# Exploring a nanobody interface with a Lactiplantibacillus SRPBCC protein

The target is an SRPBCC family protein from Lactiplantibacillus.

Target sequence: MTTALFTNQVLTQATPATVRALLADPLNLPAWATAITTVKPTATGYVLQRSGSVFDQPEQLQVTVGADQVVYHSEGGQLGYEIVFTMTPLAERTAVQEEVSLTTTPPSWLPLPLVKPVMQRDFQRKLGQLATLAEEQPNDD

Starting nanobody, numbered sequentially: QVQLQESGGGLVQAGGSLRLSCAVSGISVSSSFMYWYRQAPGKQRELVAIILFGGLAAYADSAKGRFTISRDNTKNTVYLQMDNLKPEDTAVYYCNAVSNGVDYWGQGTQVTVSS

Predicted structure:
């Protein structure tokens, strides 16, 4: 059972394929989601570390790549979450939507009304960094 | 073994400031949800502030504009800077962490604000 948190959107001049390629490879995460410092591939996905996390259990990320979507599914961290990125061509630009959900019902210790707006703004900022990074990639015309 | 140890409480005049510290061992503050709660005599414990991984902070209405939660990842310590203190802020202040779905609590530190 999942719990929808928020949806953000950004426009980029990069193509849908360029955005999808960046998202499909989580080794790019430190370049736009900068709290993530280390990404290591595993047999089934990726292991993430965040800055200052010497004693934490590793966060495990699974990535599913579709034609117009990339799905991040994260477990093992402090909060299970899923992000669905959708790339939609709009004339000369790409709309990138992120839908962020918890993989569970909200835990009682998480004050969602206080936390959700703060998280949404932070995720919007990172989505903007992704858009900028995508525009900096070489064109494959 | 996870331990949370609060310090920095005490007696202060209204309008004054205190900085509370929560020294943490056994888990990383940078990858945990870290909270300050307080409980006045005869009242329910209430949330004061939370700091998320990544450093984002949120505050209860009673704390906004006066209190600041922060952390030092190298010292594995969380702080609560309390400014412009009021007698209504008199309470035992508790550090709380949630890591891997498990709650950890400190013993609390008393803050007393005299009028």
């Amino acid at each position: 059972m999942t719990t929808a948190l928020f949806t953000n959107q950004v426009l980029t001049q990069a193509t849908p394929a360029t955005v999808r390629a960046l998202l499909a490879d989580p080794l790019n995460l430190p370049a736009w989601a900068t709290a993530i410092t280390t990404v290591k591939p595993t047999a089934t996905g990726y292991v993430l570390q965040r800055s200052g996390s010497v004693f934490d259990q590793p966060e495990q990320l699974q990535v599913t790549v579709g034609a117009d979507q990339v799905v991040y599914h994260s477990e093992g961290g402090q909060l299970g979450y899923e992000i669905v990125f959708t790339m939609t061509p709009l004339a000369e630009r790409t709309a990138v939507q992120e839908e962020v959900s918890l993989t569970t019902t909200p835990p009682s210790w998480l004050p969602l009304p206080l936390v959700k707006p703060v998280m949404q703004r932070d995720f919007q900022r990172k989505l903007g960094q992704l858009a900028t990074l995508a525009e900096e990639q070489p064109n494959d015309d | 073994q996870v331990q949370l140890q609060e310090s920095g409480g005490g007696l202060v005049q209204a309008g004054g400031s205190l900085r509370l510290s929560c020294a943490v061992s056994g888990i990383s503050v940078s990858s945990s949800f870290m909270y300050w709660y307080r409980q006045a005599p005869g009242k329910q414990r209430e949330l004061v502030a939370i700091i998320l991984f990544g450093g984002l902070a949120a505050y209860a209405d009673s704390a906004k504009g006066r209190f600041t939660i922060s952390r030092d990842n190298t010292k594995n310590t969380v702080y609560l800077q309390m400014d412009n203190l009021k007698p209504e802020d008199t309470a035992v202040y508790y550090c709380n962490a949630v890591s891997n779905g498990v709650d950890y609590w400190g013993q609390g530190t008393q803050v007393t604000v005299s009028s």

All structures and binding effects here are computed rather than measured, based on how a structure prediction model judges each interface.

## Step 1: F33→M

Replacing F33 in the nanobody's CDR1 with methionine is predicted to be damaging. A flat aromatic ring gives way to a flexible chain, but neither version can be placed reliably on the target, so no contact explains the drop. The starting sequence remains the working design.

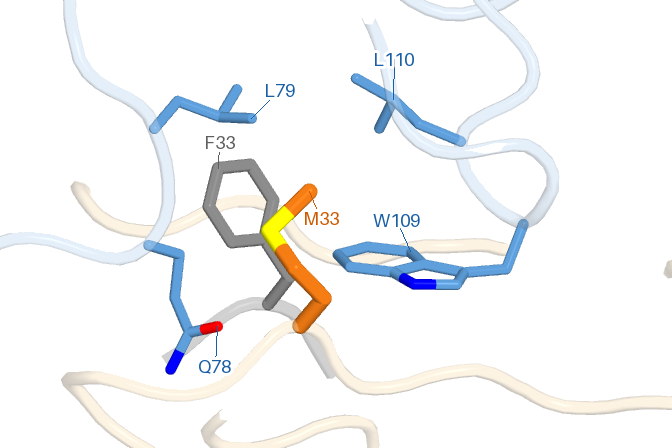
F33→M near target Q78, L79, W109 and L110, with the old side chain in gray, the new one in orange and target residues in blue. Here and below, any dashes link polar atoms that lie close in one sampled model; the text counts only contacts that most of the models share.

## Step 2: F53→K

With lysine replacing F53 in CDR2, computed binding goes down. The swap trades a hydrophobic ring for a positive charge. The binding arrangement is again too uncertain to give a reason, and F53 stays.

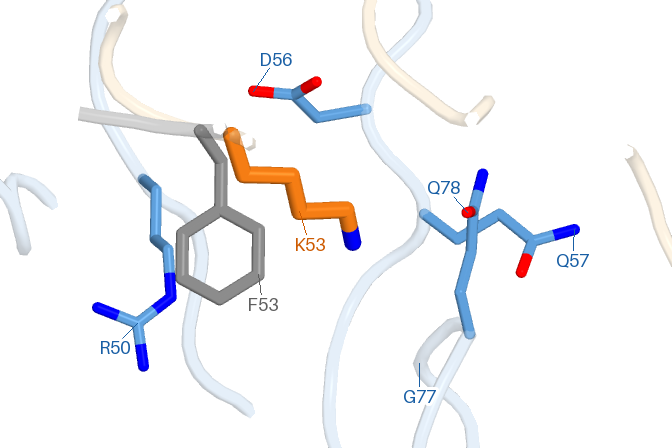
F53→K with target R50, D56, Q57, G77 and Q78.

## Step 3: D103→E

The CDR3 swap D103→E is predicted to be advantageous. The nanobody now takes up a credible position, with E103 grazing target W109. Glutamate keeps the negative charge and reaches one carbon farther, which may help, though so light a touch hardly explains the change. E103 joins the working design.

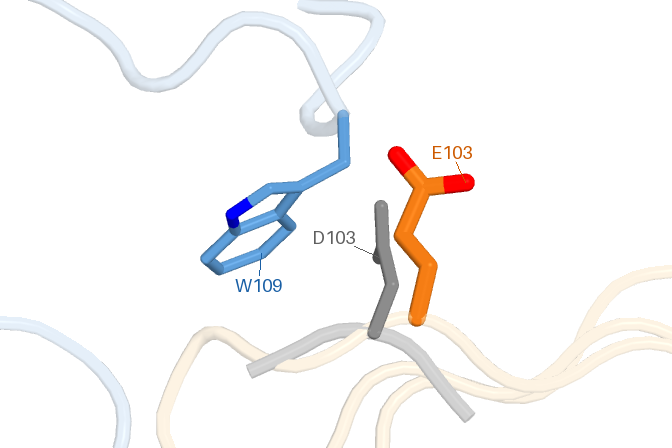
D103→E beside target W109.

## Step 4: F53→E

Predicted binding is essentially unchanged by F53→E. The CDR2 phenylalanine rests against target R50 and Q78, whereas glutamate only brushes Q78. Those ring contacts apparently contribute little at this stage. With no gain, the working design keeps F53.

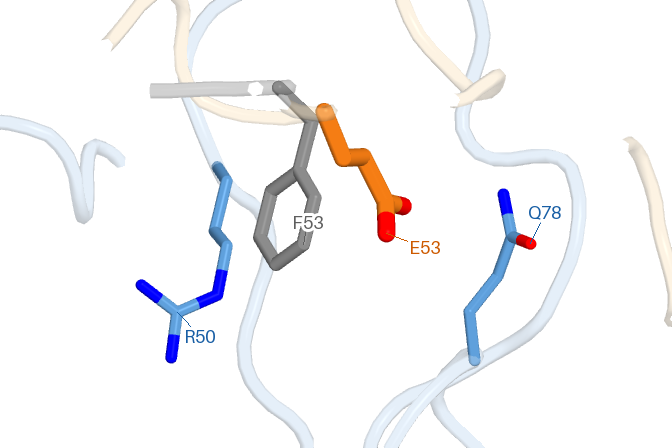
F53→E with target R50 and Q78.

## Step 5: S99→Y

Tyrosine in place of CDR3's S99 is predicted to be neutral. Serine just reaches target Q78, while tyrosine lies against both Q78 and D56 and hydrogen-bonds to D56. The extra contacts bring no net benefit, perhaps because polar groups must shed water to make them. S99 is retained.

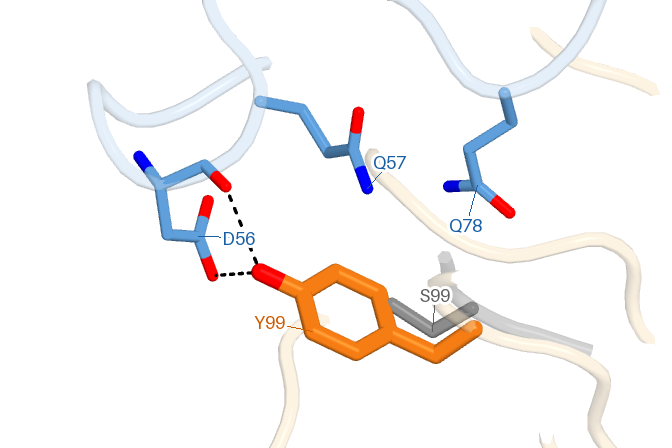
S99→Y with target D56, Q57 and Q78.

## Step 6: S31→R

The swap S31→R in CDR1 is predicted to be deleterious. Serine nestles against target S53 and D56 and hydrogen-bonds to D56. Arginine still touches D56 and keeps the backbone hydrogen bond to target Q78, but loses the S53 contact and the bond to D56. Binder S30 also parts from target G52, and binder F53 from Q78.

Arginine might seem a natural partner for aspartate, but this spot appears to suit a small hydroxyl better than a long charged chain. S31 stays.

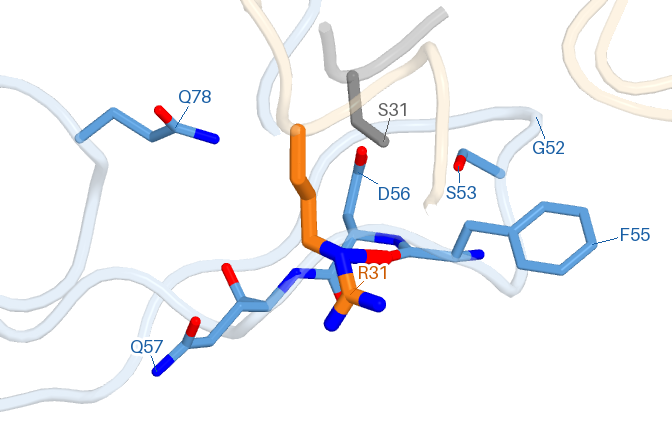
S31→R among target G52, S53, F55, D56, Q57 and Q78.

## Step 7: N100→Y

Computed binding goes up with N100→Y in CDR3. Asparagine offers only a backbone hydrogen bond to target Q78. Tyrosine keeps it, settles against target D56, Q57, G77 and Q78, and hydrogen-bonds to the backbone of Q57.

The ring probably helps by covering these loops while its hydroxyl finds a polar partner. Although binder F53 loses touch with target R50, Y100 is carried forward.

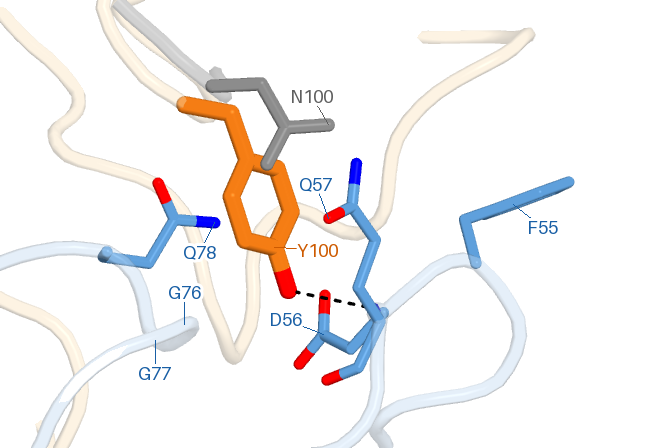
N100→Y among target F55, D56, Q57, G76, G77 and Q78.

## Step 8: I27→Y

Predicted binding is sharply reduced by I27→Y in CDR1. Isoleucine lightly touches target F55, whereas tyrosine hydrogen-bonds to Q78, and binder framework residue L47 picks up target L114. These added contacts do not explain the loss, though the larger ring might disturb the shape of CDR1. The working design keeps I27.

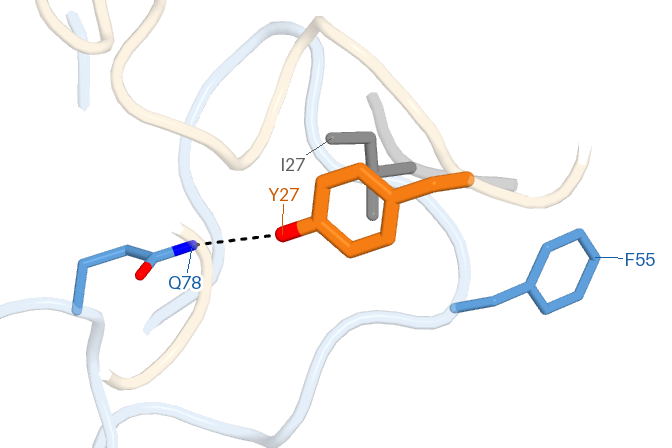
I27→Y with target F55 and Q78.

## Step 9: G101→F

Putting phenylalanine at CDR3's G101 is predicted to be severely damaging. Glycine makes glancing contact with target W109, and after the swap the nanobody no longer docks convincingly. The loop may need glycine's unusual backbone freedom, or may simply lack room for a ring. G101 stays.

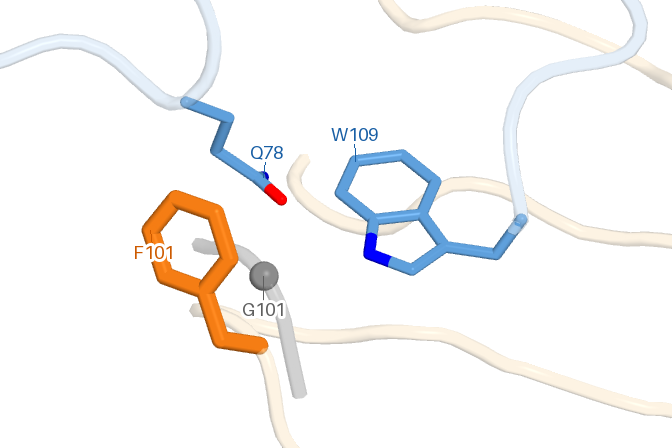
G101→F near target Q78 and W109.

## Step 10: L52→F

The CDR2 swap L52→F is predicted to be strongly beneficial. Leucine meets only target V115, while phenylalanine spans V115, V118 and M119. These residues form a hydrophobic patch on a helix, and the broader ring likely buries more of it. F52 enters the working design.

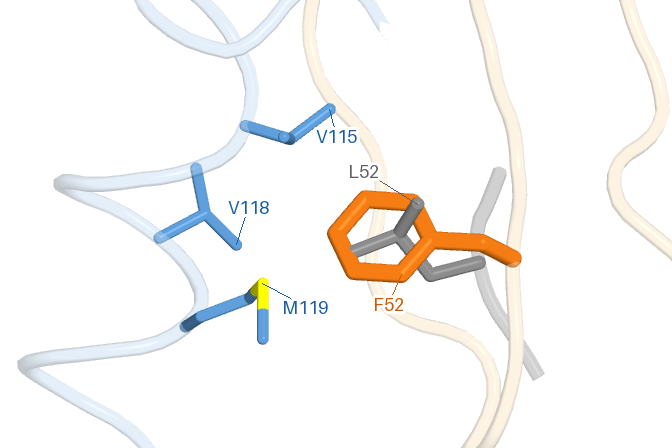
L52→F with target V115, V118 and M119.

## Step 11: Y35→W

Computed binding goes down steeply with Y35→W in CDR1. Tyrosine sits against target P111 and hydrogen-bonds to the backbone of target W109. Tryptophan touches both residues but loses that bond. The missing hydroxyl, the added bulk or both could be responsible, and Y35 is kept.

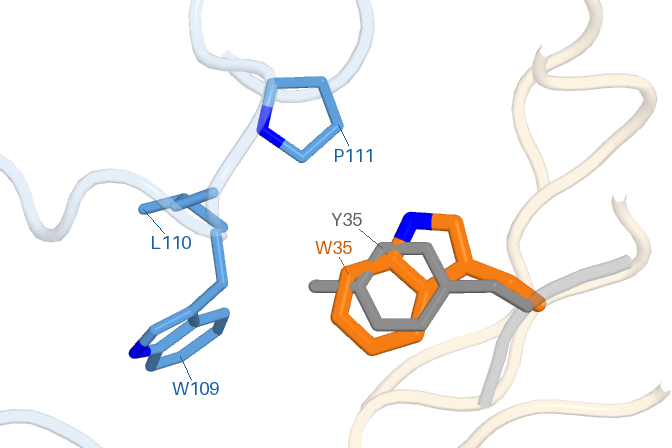
Y35→W with target W109, L110 and P111.

## Step 12: L56→F

Predicted binding is reduced by L56→F in CDR2. Both side chains lean on target V118 and D122, so the contacts offer no clear explanation. The exchange that helps at position 52 reaches no new partner here, and L56 remains.

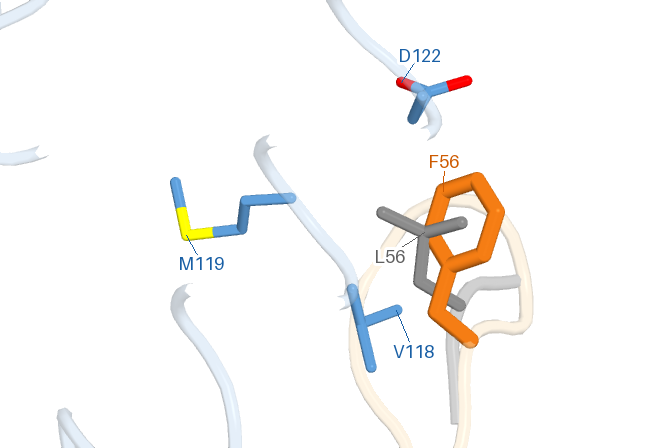
L56→F with target V118, M119 and D122.

## Step 13: A57→P

Proline at CDR2's A57 is predicted to be deleterious. Like alanine, it only skims target V118. Since proline restricts the backbone and removes an amide hydrogen, the cost may lie in the nanobody's own shape. A57 is left in place.

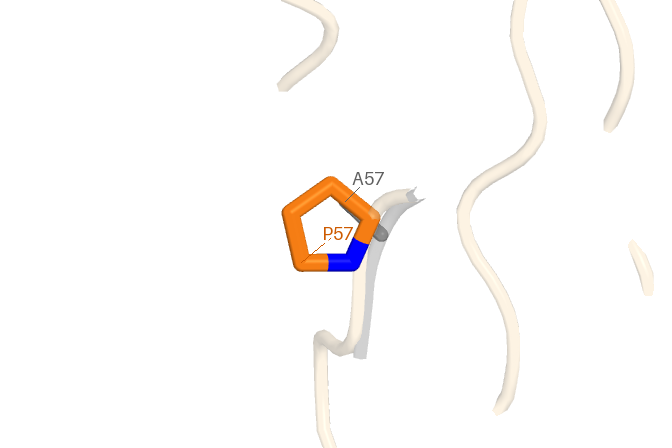
A57→P, with no target residue near enough to be drawn.

## Step 14: Y100→F

With Y100→F in CDR3, computed binding goes down. Phenylalanine preserves the contacts with target Q57, G77 and Q78, including the backbone hydrogen bond to Q78, but cannot bond to the backbone of Q57. Only the hydroxyl has been removed, which suggests that this bond matters. Y100 is retained.

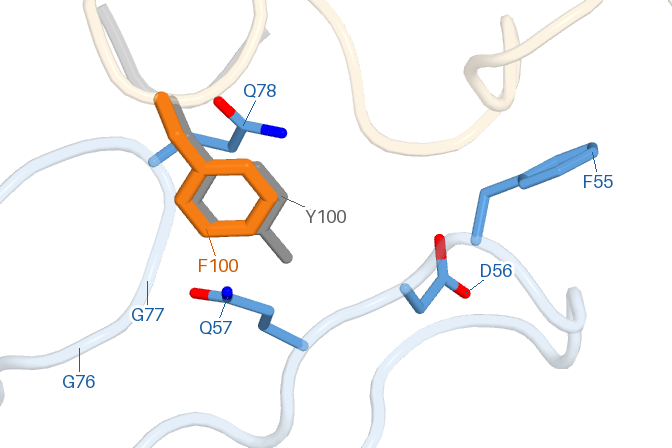
Y100→F among target F55, D56, Q57, G76, G77 and Q78.

## Step 15: A57→I

Predicted binding is improved by A57→I in CDR2. Isoleucine touches target V118 as faintly as alanine does, but binder E103 now sits against target W109. The benefit may be indirect: a branched side chain that favors an extended backbone could steady CDR2, where proline might distort it. I57 is kept.

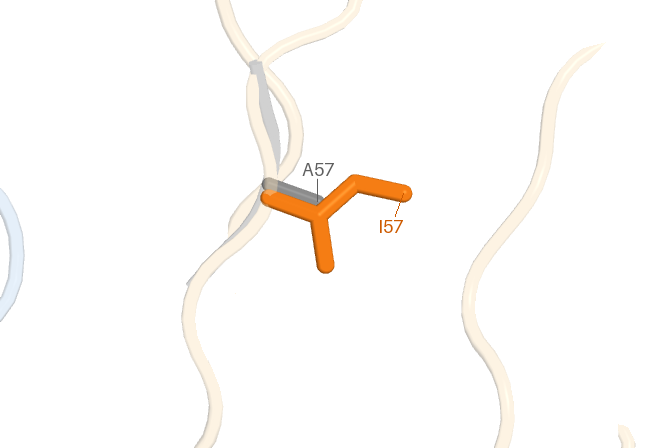
A57→I, with no target residue close enough to appear.

## The final design

The best design overall carries L52→F + A57→I + N100→Y + D103→E. Its predicted binding is greatly improved over the start, and its interface is modelled with confidence.

Final sequence: QVQLQESGGGLVQAGGSLRLSCAVSGISVSSSFMYWYRQAPGKQRELVAIIFFGGLIAYADSAKGRFTISRDNTKNTVYLQMDNLKPEDTAVYYCNAVSYGVEYWGQGTQVTVSS

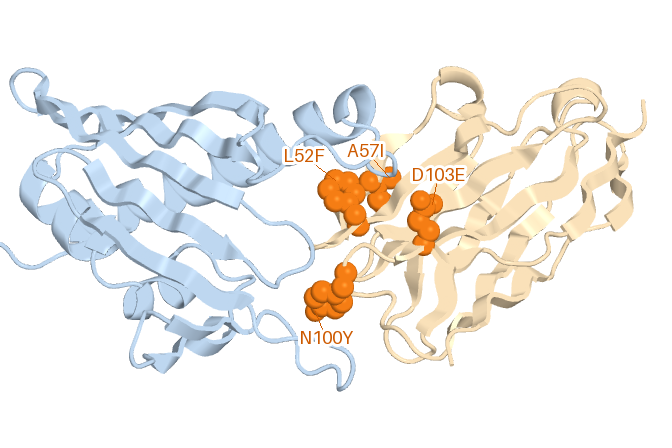
The final complex, with the target in pale blue, the nanobody in pale orange and side chains that differ from the start as orange spheres.

## What this target wants from a binder

On the target's helix, the predictions favor hydrophobic coverage by CDR2, especially an aromatic ring at binder position 52 spanning V115, V118 and M119. Binder I50, F53, L56 and A58 surround it, with leucine preferred to phenylalanine at 56. Isoleucine is favored at 57 despite little direct contact.

At the target loops bearing D56, Q57 and Q78, they favor well-placed hydroxyls: a small serine at binder position 31 and a tyrosine at 100.

Around target W109 and P111, they favor phenylalanine at binder position 33, a hydrogen-bonding tyrosine at 35 and glutamate at 103. Binder L47 and V98 add hydrophobic contacts, though neither is varied here.

The predictions argue against tyrosine at binder position 27, arginine at 31, methionine at 33, tryptophan at 35, lysine at 53, proline at 57 and phenylalanine at 100 or 101. Extra contacts alone do not ensure better computed binding, particularly when they cost an existing hydrogen bond.